Q: The target is a DUF3768 domain-containing protein from Bacteria candidate phyla: MNEVAEKVAKRNDEFRKVETMSLTRGIFEFRDTLGLIRAIRSYNRFNEDNDPHGEHDFGKLTWENQTVFWKIDYYDPSFEMWCDPLHPECERVLTVMLAEEY

The starting binder is a nanobody, numbered sequentially along its chain: EVQLLESGGGEVQPGGSLRLSCAASGFTVSSYFMSWYRQAPGKQREWVSTITISGRTHYAESVKGRFTISRDNAKNTLYLQMSSLRAEDTAVYYCATVDPLRILGGGLPLKYWGQGTLVTVKP

In silico complex, binder last:
């Protein structure tokens, strides 16, 4: 794992543990949505298949018999372009969705 | 059903101050990224400032130290406090919200806009 990917992963992990998530419509239909949010905050099942760059910016889990994806995207503060994830002004957005909504 | 209504624009002398307001309906301002943009006659719209969901603030270099973005969650309203105004600040000012769930080509989220409020700084 290179040093840049480790820094990105650390920032993504810190973000995922505390910050607000954006949920699609399908996610609101779970019986225990708060439990799902907690599971995503503690998510650590990264491997070469789902995290080939080691940046911890995507994950998959099963919740109430549905496949759920989450991902982090990076934007500049004007939301007009992608931002380098290590840039001091980078704003992250974590989105949670059903696999069928991806 | 997202609606944004700007107000507070007007004429002001150089060095003066104005406070712009953006009343929101159809969503809660603290749940979205909120921004101000401006457009001078004959020019492209330019970004001015953003307040994030967590309350972090960002400013274009041309307004740093002179403008302050803020929000009042109880009134569901976004503000832009402008001071030390200059002739180049003359523009129609727009508030905007960014819906991170509506990503369009290249990963850019869809923005919702108000109608704008005119700020004129006298020569």
């Amino acid at each position: 794992m290179n040093e840049v990917a480790e820094k990105v992963a650390k920032r993504n992990d810190e973000f995922r543990k505390v910050e607000t998530m954006s949920l699609t419509r399908g996610i609101f239909e779970f019986r225990d949505t708060l439990g799902l949010i907690r599971a995503i905050r503690s998510y650590n099942r990264f491997n070469e298949d789902n995290d080939p760059h080691g940046e911890h910016d995507f994950g998959k889990l099963t919740w109430e018999n549905q496949t759920v994806f989450w991902k982090i995207d990076y934007y500049d503060p004007s939301f007009e372009m992608w931002c380098d994830p290590l840039h001091p002004e980078c704003e992250r957005v974590l989105t949670v969705m059903l696999a069928e909504e991806y | 059903e997202v609606q944004l209504l700007e107000s507070g624009g007007g004429e002001v002398q150089p060095g003066g101050s104005l406070r712009l307001s953006c009343a929101a309906s159809g969503f809660t301002v603290s749940s979205y990224f909120m921004s101000w943009y401006r457009q001078a006659p004959g020019k492209q719209r330019e970004w001015v400032s953003t307040i994030t969901i967590s309350g972090r603030t960002h400013y274009a270099e041309s307004v740093k130290g002179r403008f302050t973005i803020s929000r009042d969650n109880a009134k569901n309203t976004l503000y832009l406090q402008m001071s030390s105004l200059r002739a180049e600040d003359t523009a129609v000012y727009y508030c905007a919200t960014v819906d991170p769930l509506r990503i369009l080509g290249g990963g850019l989220p869809l923005k919702y806009w108000g109608q704008g409020t005119l700020v004129t700084v006298k020569p």

A: All structures and binding outcomes here are predictions drawn from modelled interfaces, not measurements.

Q: What does Thr52Lys do in the binder's CDR2?

A: It is predicted to diminish binding. Thr52 rests against the target's Glu91, and with lysine there is no reliable bound pose. Opposite charges might attract, but there may be too little room for so long a side chain. The starting design remains the reference, the best so far, on which each replacement is made and judged.

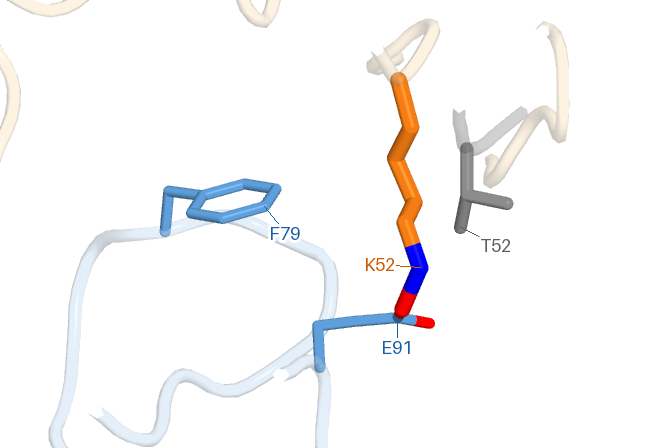
Thr52Lys, with the old side chain gray, the new one orange, and target residues Phe79 and Glu91 blue. Only one of the repeated predictions is pictured each time, with dashes for its possible hydrogen bonds; a bond that most other predictions lack is treated as absent in the text.

Q: And His58Gly, also in CDR2?

A: That gives a large predicted loss. His58 lies against the target's Pro77, Glu89 and Glu91 and hydrogen-bonds to Glu91. The variant cannot be placed with confidence, but glycine has no side chain to supply those contacts, which probably explains the cost.

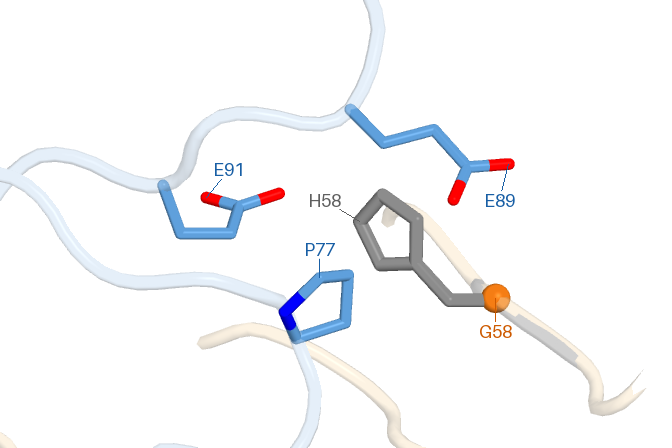
His58Gly laid onto the reference pose, with target Pro77, Glu89 and Glu91.

Q: How does Lys111Trp fare in CDR3?

A: It is predicted to be damaging. Lys111 hydrogen-bonds to the backbone of target Ser78 and Phe79 and leans on Phe79. The new pose is uncertain; a rigid indole presumably cannot reach that backbone as a flexible lysine does.

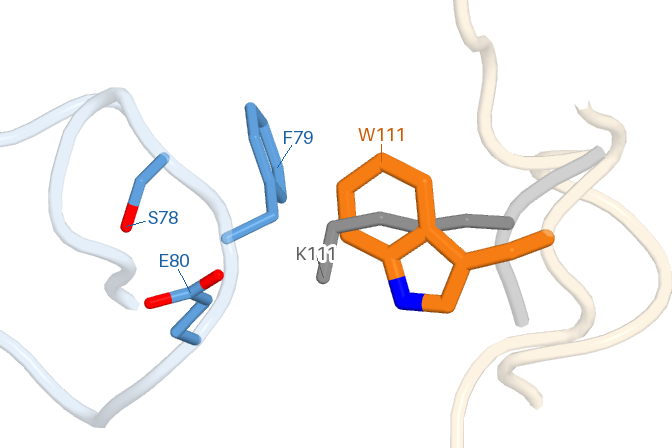
Lys111Trp laid onto the reference pose, with target Ser78, Phe79 and Glu80.

Q: What about His58Tyr?

A: Binding is predicted to diminish, and no dependable pose emerges. Tyrosine keeps an aromatic ring, but its greater length may put its polar group out of position for histidine's hydrogen bond to target Glu91.

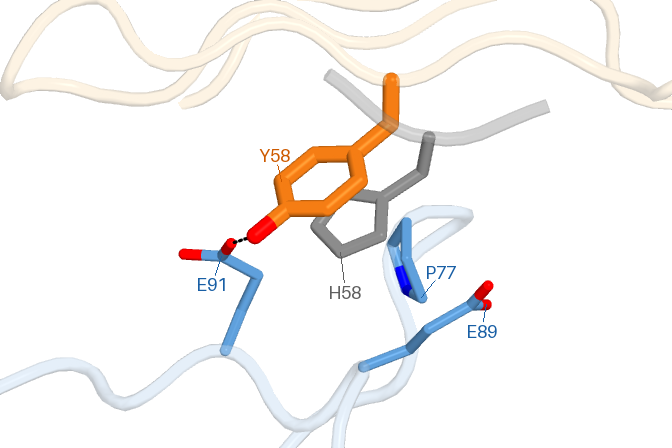
His58Tyr beside target Pro77, Glu89 and Glu91.

Q: And His58Val?

A: This is a predicted loss too, with the pose unresolved. Short, branched valine has no side-chain hydrogen bond to offer target Glu91 and probably covers less of the patch beneath histidine's ring.

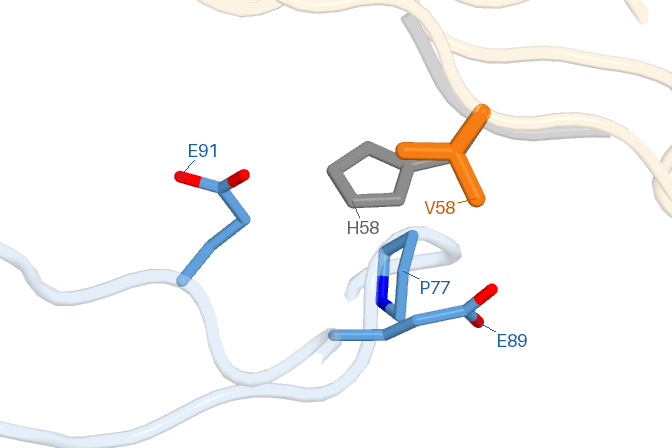
His58Val laid onto the reference pose, with target Pro77, Glu89 and Glu91.

Q: What happens with Gly107Tyr in CDR3?

A: It is predicted to be tolerated, with binding about unchanged. Tyrosine only grazes the target's Tyr75, as glycine does. Elsewhere the binder's Ile103 gains a contact with target Val93 while the binder's Pro100 loses one, perhaps an even trade. The reference keeps glycine.

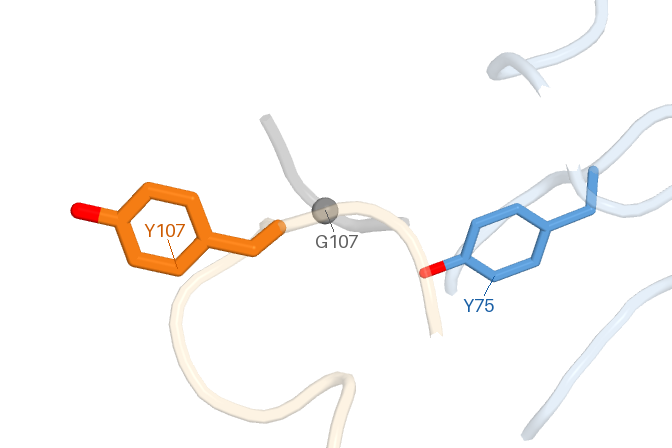
Gly107Tyr near target Tyr75.

Q: How about Thr50Asp in CDR2?

A: It is predicted to be severely damaging. Thr50 hydrogen-bonds to the backbone of target Pro77, while the aspartate design has no trustworthy pose. Aspartate lacks the hydroxyl donor and may also bury a negative charge beside a backbone carbonyl.

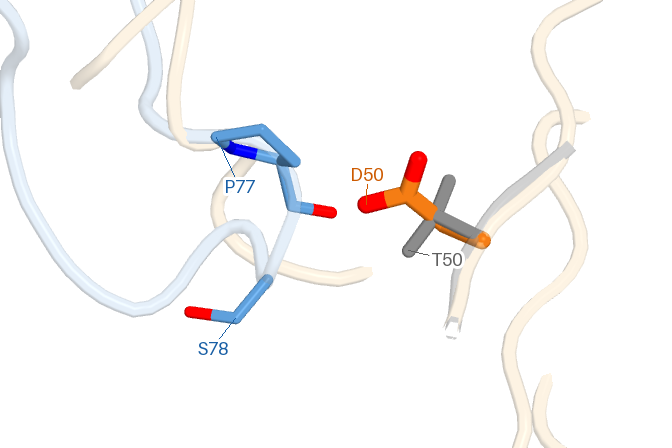
Thr50Asp laid onto the reference pose, with target Pro77 and Ser78.

Q: What does Arg56Asn do in the same loop?

A: It brings a predicted loss. Arg56 forms salt bridges with the target's Glu19 and Glu91. Asparagine's placement is uncertain, but a shorter, neutral side chain cannot pair with those charges, which is the likely cause.

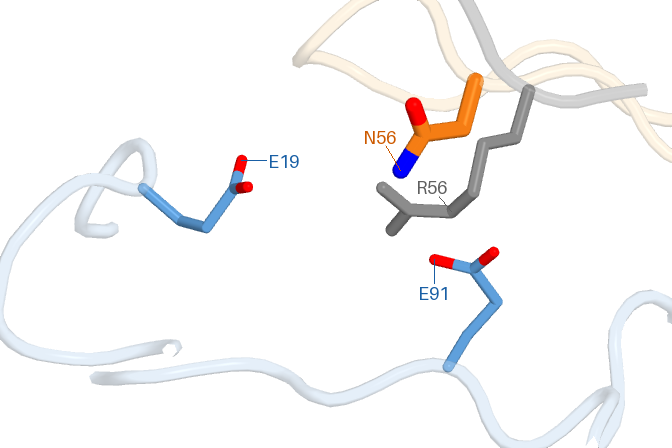
Arg56Asn with target Glu19 and Glu91.

Q: And Phe33Ile in CDR1?

A: Predicted binding is essentially level. Phe33 touches the target's Phe79, Glu91 and Val93, and isoleucine retains only Phe79. A new hydrogen bond from the binder's framework Tyr37 to target Glu80 may compensate. The replacement is not carried forward.

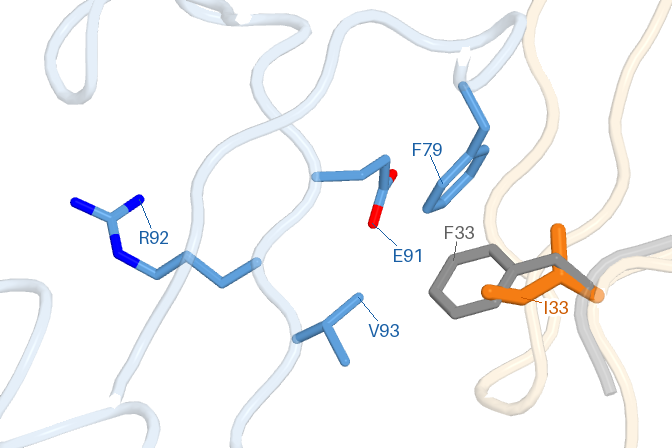
Phe33Ile with target Phe79, Glu91, Arg92 and Val93.

Q: How does His58Asn compare with the reference?

A: It is predicted to diminish binding and leaves the pose in doubt. Asparagine can sometimes mimic histidine's hydrogen bonding, but the patch around target Pro77 and Glu91 seems to need the ring's shape and reach as well.

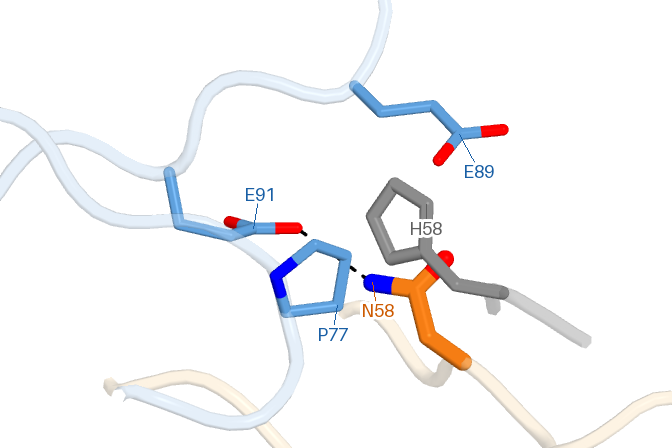
His58Asn beside target Pro77, Glu89 and Glu91.

Q: What about Thr50Val?

A: The result is a predicted loss, without a reliable pose. Valine has nearly threonine's shape, with a methyl in place of the hydroxyl, which suggests that the hydrogen bond to the target's Pro77 backbone matters in itself.

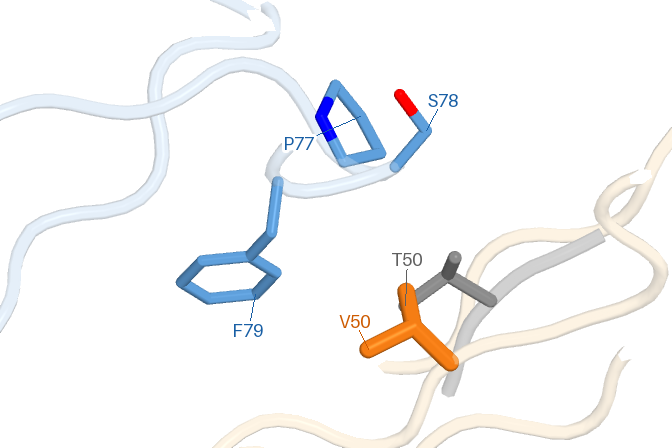
Thr50Val with target Pro77, Ser78 and Phe79.

Q: And Arg56Thr?

A: It is predicted to be damaging. No clear pose is available, but threonine, like asparagine, lacks the charge and length to bridge target Glu19 and Glu91. Polarity alone appears insufficient here.

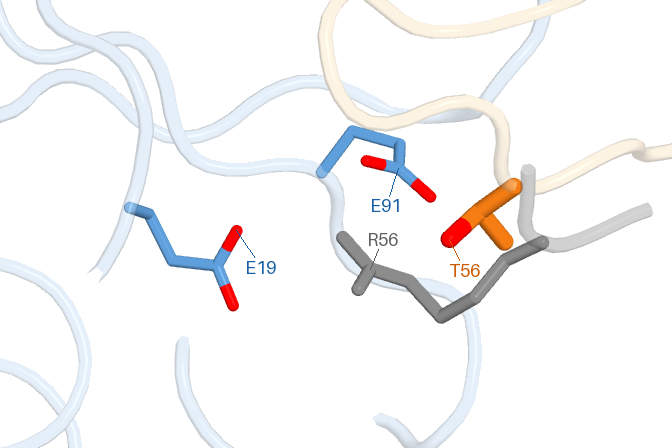
Arg56Thr with target Glu19 and Glu91.

Q: What happens with Thr52Ser?

A: It is predicted to boost binding. Threonine presses against target Glu91, whereas serine hardly reaches it, so added contact is not the explanation. Dropping a methyl may ease crowding near a glutamate that several binder residues share, consistent with the lysine result. This design becomes the reference.

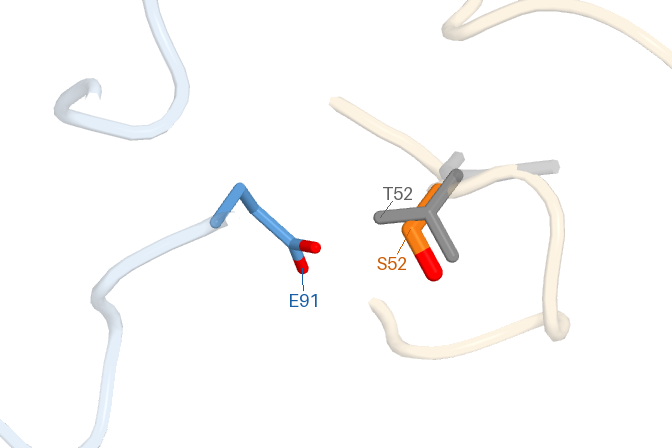
Thr52Ser beside target Glu91.

Q: How does Phe33Tyr fare on that background?

A: It gives a predicted loss. Tyrosine preserves the packing with target Phe79, Glu91 and Val93 and adds a hydrogen bond to the backbone of target Arg92, so the contacts do not explain the outcome. Stripping water from the hydroxyl might cost more than the bond returns.

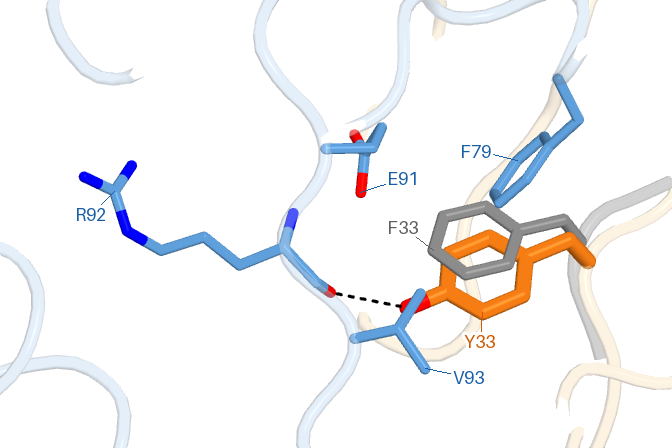
Phe33Tyr with target Phe79, Glu91, Arg92 and Val93.

Q: What about Gly107Ala?

A: Binding is predicted to diminish. Alanine, like glycine, merely brushes target Tyr75. The binder's Arg56 gains a hydrogen bond to the backbone of target Pro88, but the binder's Leu101 loses its contact with target Thr95. A shift in CDR3 seems likelier than simple crowding, since tyrosine is tolerated here in the starting design.

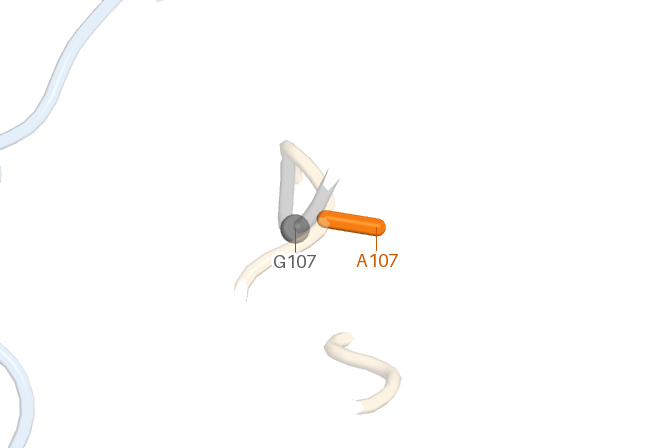
Gly107Ala, with no target residue close enough to be drawn.

Q: And its CDR3 neighbour, with Gly106Asn?

A: That is a predicted gain. Neither residue makes lasting contact with the target, but the binder's Leu108 now also lies against target Tyr75. Asparagine may act indirectly, restraining the loop while still allowing the turn shapes that glycine often adopts. The reference now carries Thr52Ser/Gly106Asn.

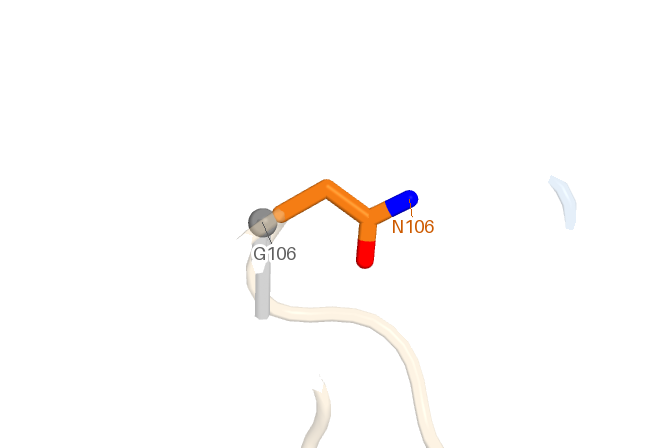
Gly106Asn, with no target residue near enough to be shown.

Q: What does Ile53Pro do in CDR2?

A: It is predicted to be advantageous. Proline keeps isoleucine's contact with target Thr20, and the binder's adjacent Ser54 gains a hydrogen bond to target Glu19. Proline's constrained backbone may hold the loop in a shape that favors this bond. The replacement joins the reference.

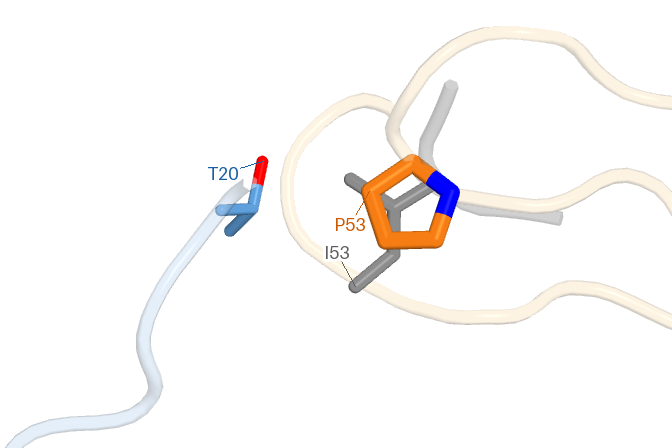
Ile53Pro beside target Thr20.

Q: How about Pro100Leu in CDR3?

A: It is predicted to be damaging. In the current reference, Pro100 sits against target Ser22, whereas leucine meets target Phe79 and Val93. Meanwhile the binder's Ser54 loses its hydrogen bond to target Glu19, and the binder's Leu101 parts from target Thr95. The new hydrophobic packing may come at the price of a poorer fit elsewhere, and proline stays.

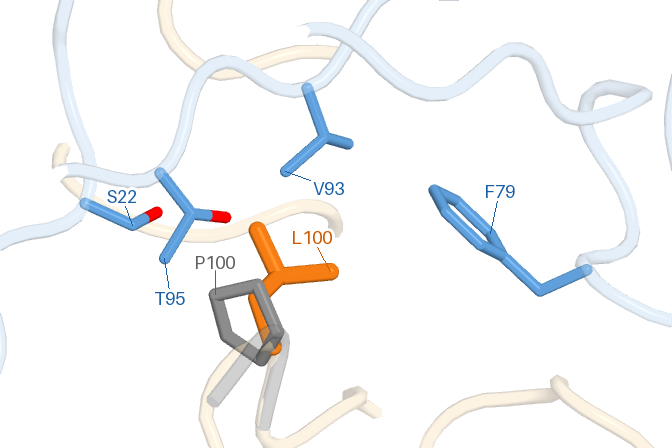
Pro100Leu with target Ser22, Phe79, Val93 and Thr95.

Q: Which design ranks highest overall?

A: Thr52Ser/Ile53Pro/Gly106Asn does, with a large predicted gain over the start and a confidently modelled interface. Its sequence is: EVQLLESGGGEVQPGGSLRLSCAASGFTVSSYFMSWYRQAPGKQREWVSTISPSGRTHYAESVKGRFTISRDNAKNTLYLQMSSLRAEDTAVYYCATVDPLRILGNGLPLKYWGQGTLVTVKP

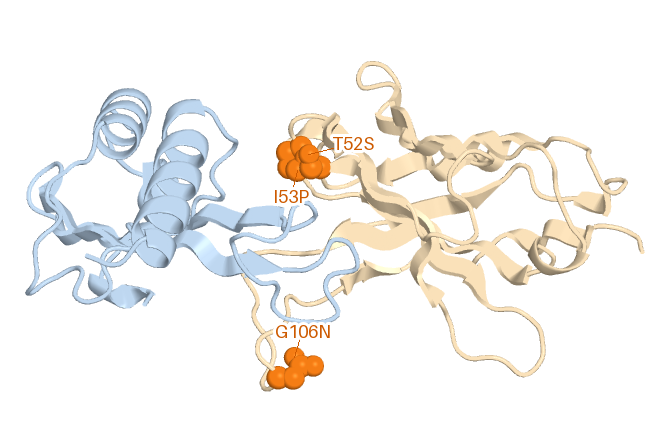
The whole final complex, with the target pale blue, the binder pale orange and the Thr52Ser/Ile53Pro/Gly106Asn side chains as orange spheres.

Q: What does this target want from a binder?

A: The predictions favor a CDR2 matched to the target's glutamates. Binder position 56 does best with the long, positive arginine, bridging target Glu19 and Glu91. Position 58 does best with histidine, which in the final model covers target Pro77 and hydrogen-bonds to target Glu89 and Glu91.

Along the target's stretch from Tyr75 to Met81, the models favor hydrogen bonds to its backbone from the binder's Tyr37, Thr50 and Lys111, surrounded by packing from the binder's Phe33, Trp47, Val98, Leu108 and Pro109. The binder's Leu101 covers target Ser22 to Thr24 and Thr95. Of these binder positions, only 33, 50 and 111 are tested by replacement, and they appear to want a nonpolar side chain, a small hydroxyl-bearing one and a flexible donor, respectively.

Loop fit also seems to count: the predictions favor a small serine at binder position 52, prolines at 53 and 100, and asparagine at 106, while neither alternative improves on glycine at 107. They weigh most heavily against glycine at 58 and aspartate at 50. They also disfavor tyrosine at 33, valine at 50, lysine at 52, short neutral residues at 56, the other substitutes tried at 58, leucine at 100, alanine at 107 and tryptophan at 111, even where the replacement adds a contact.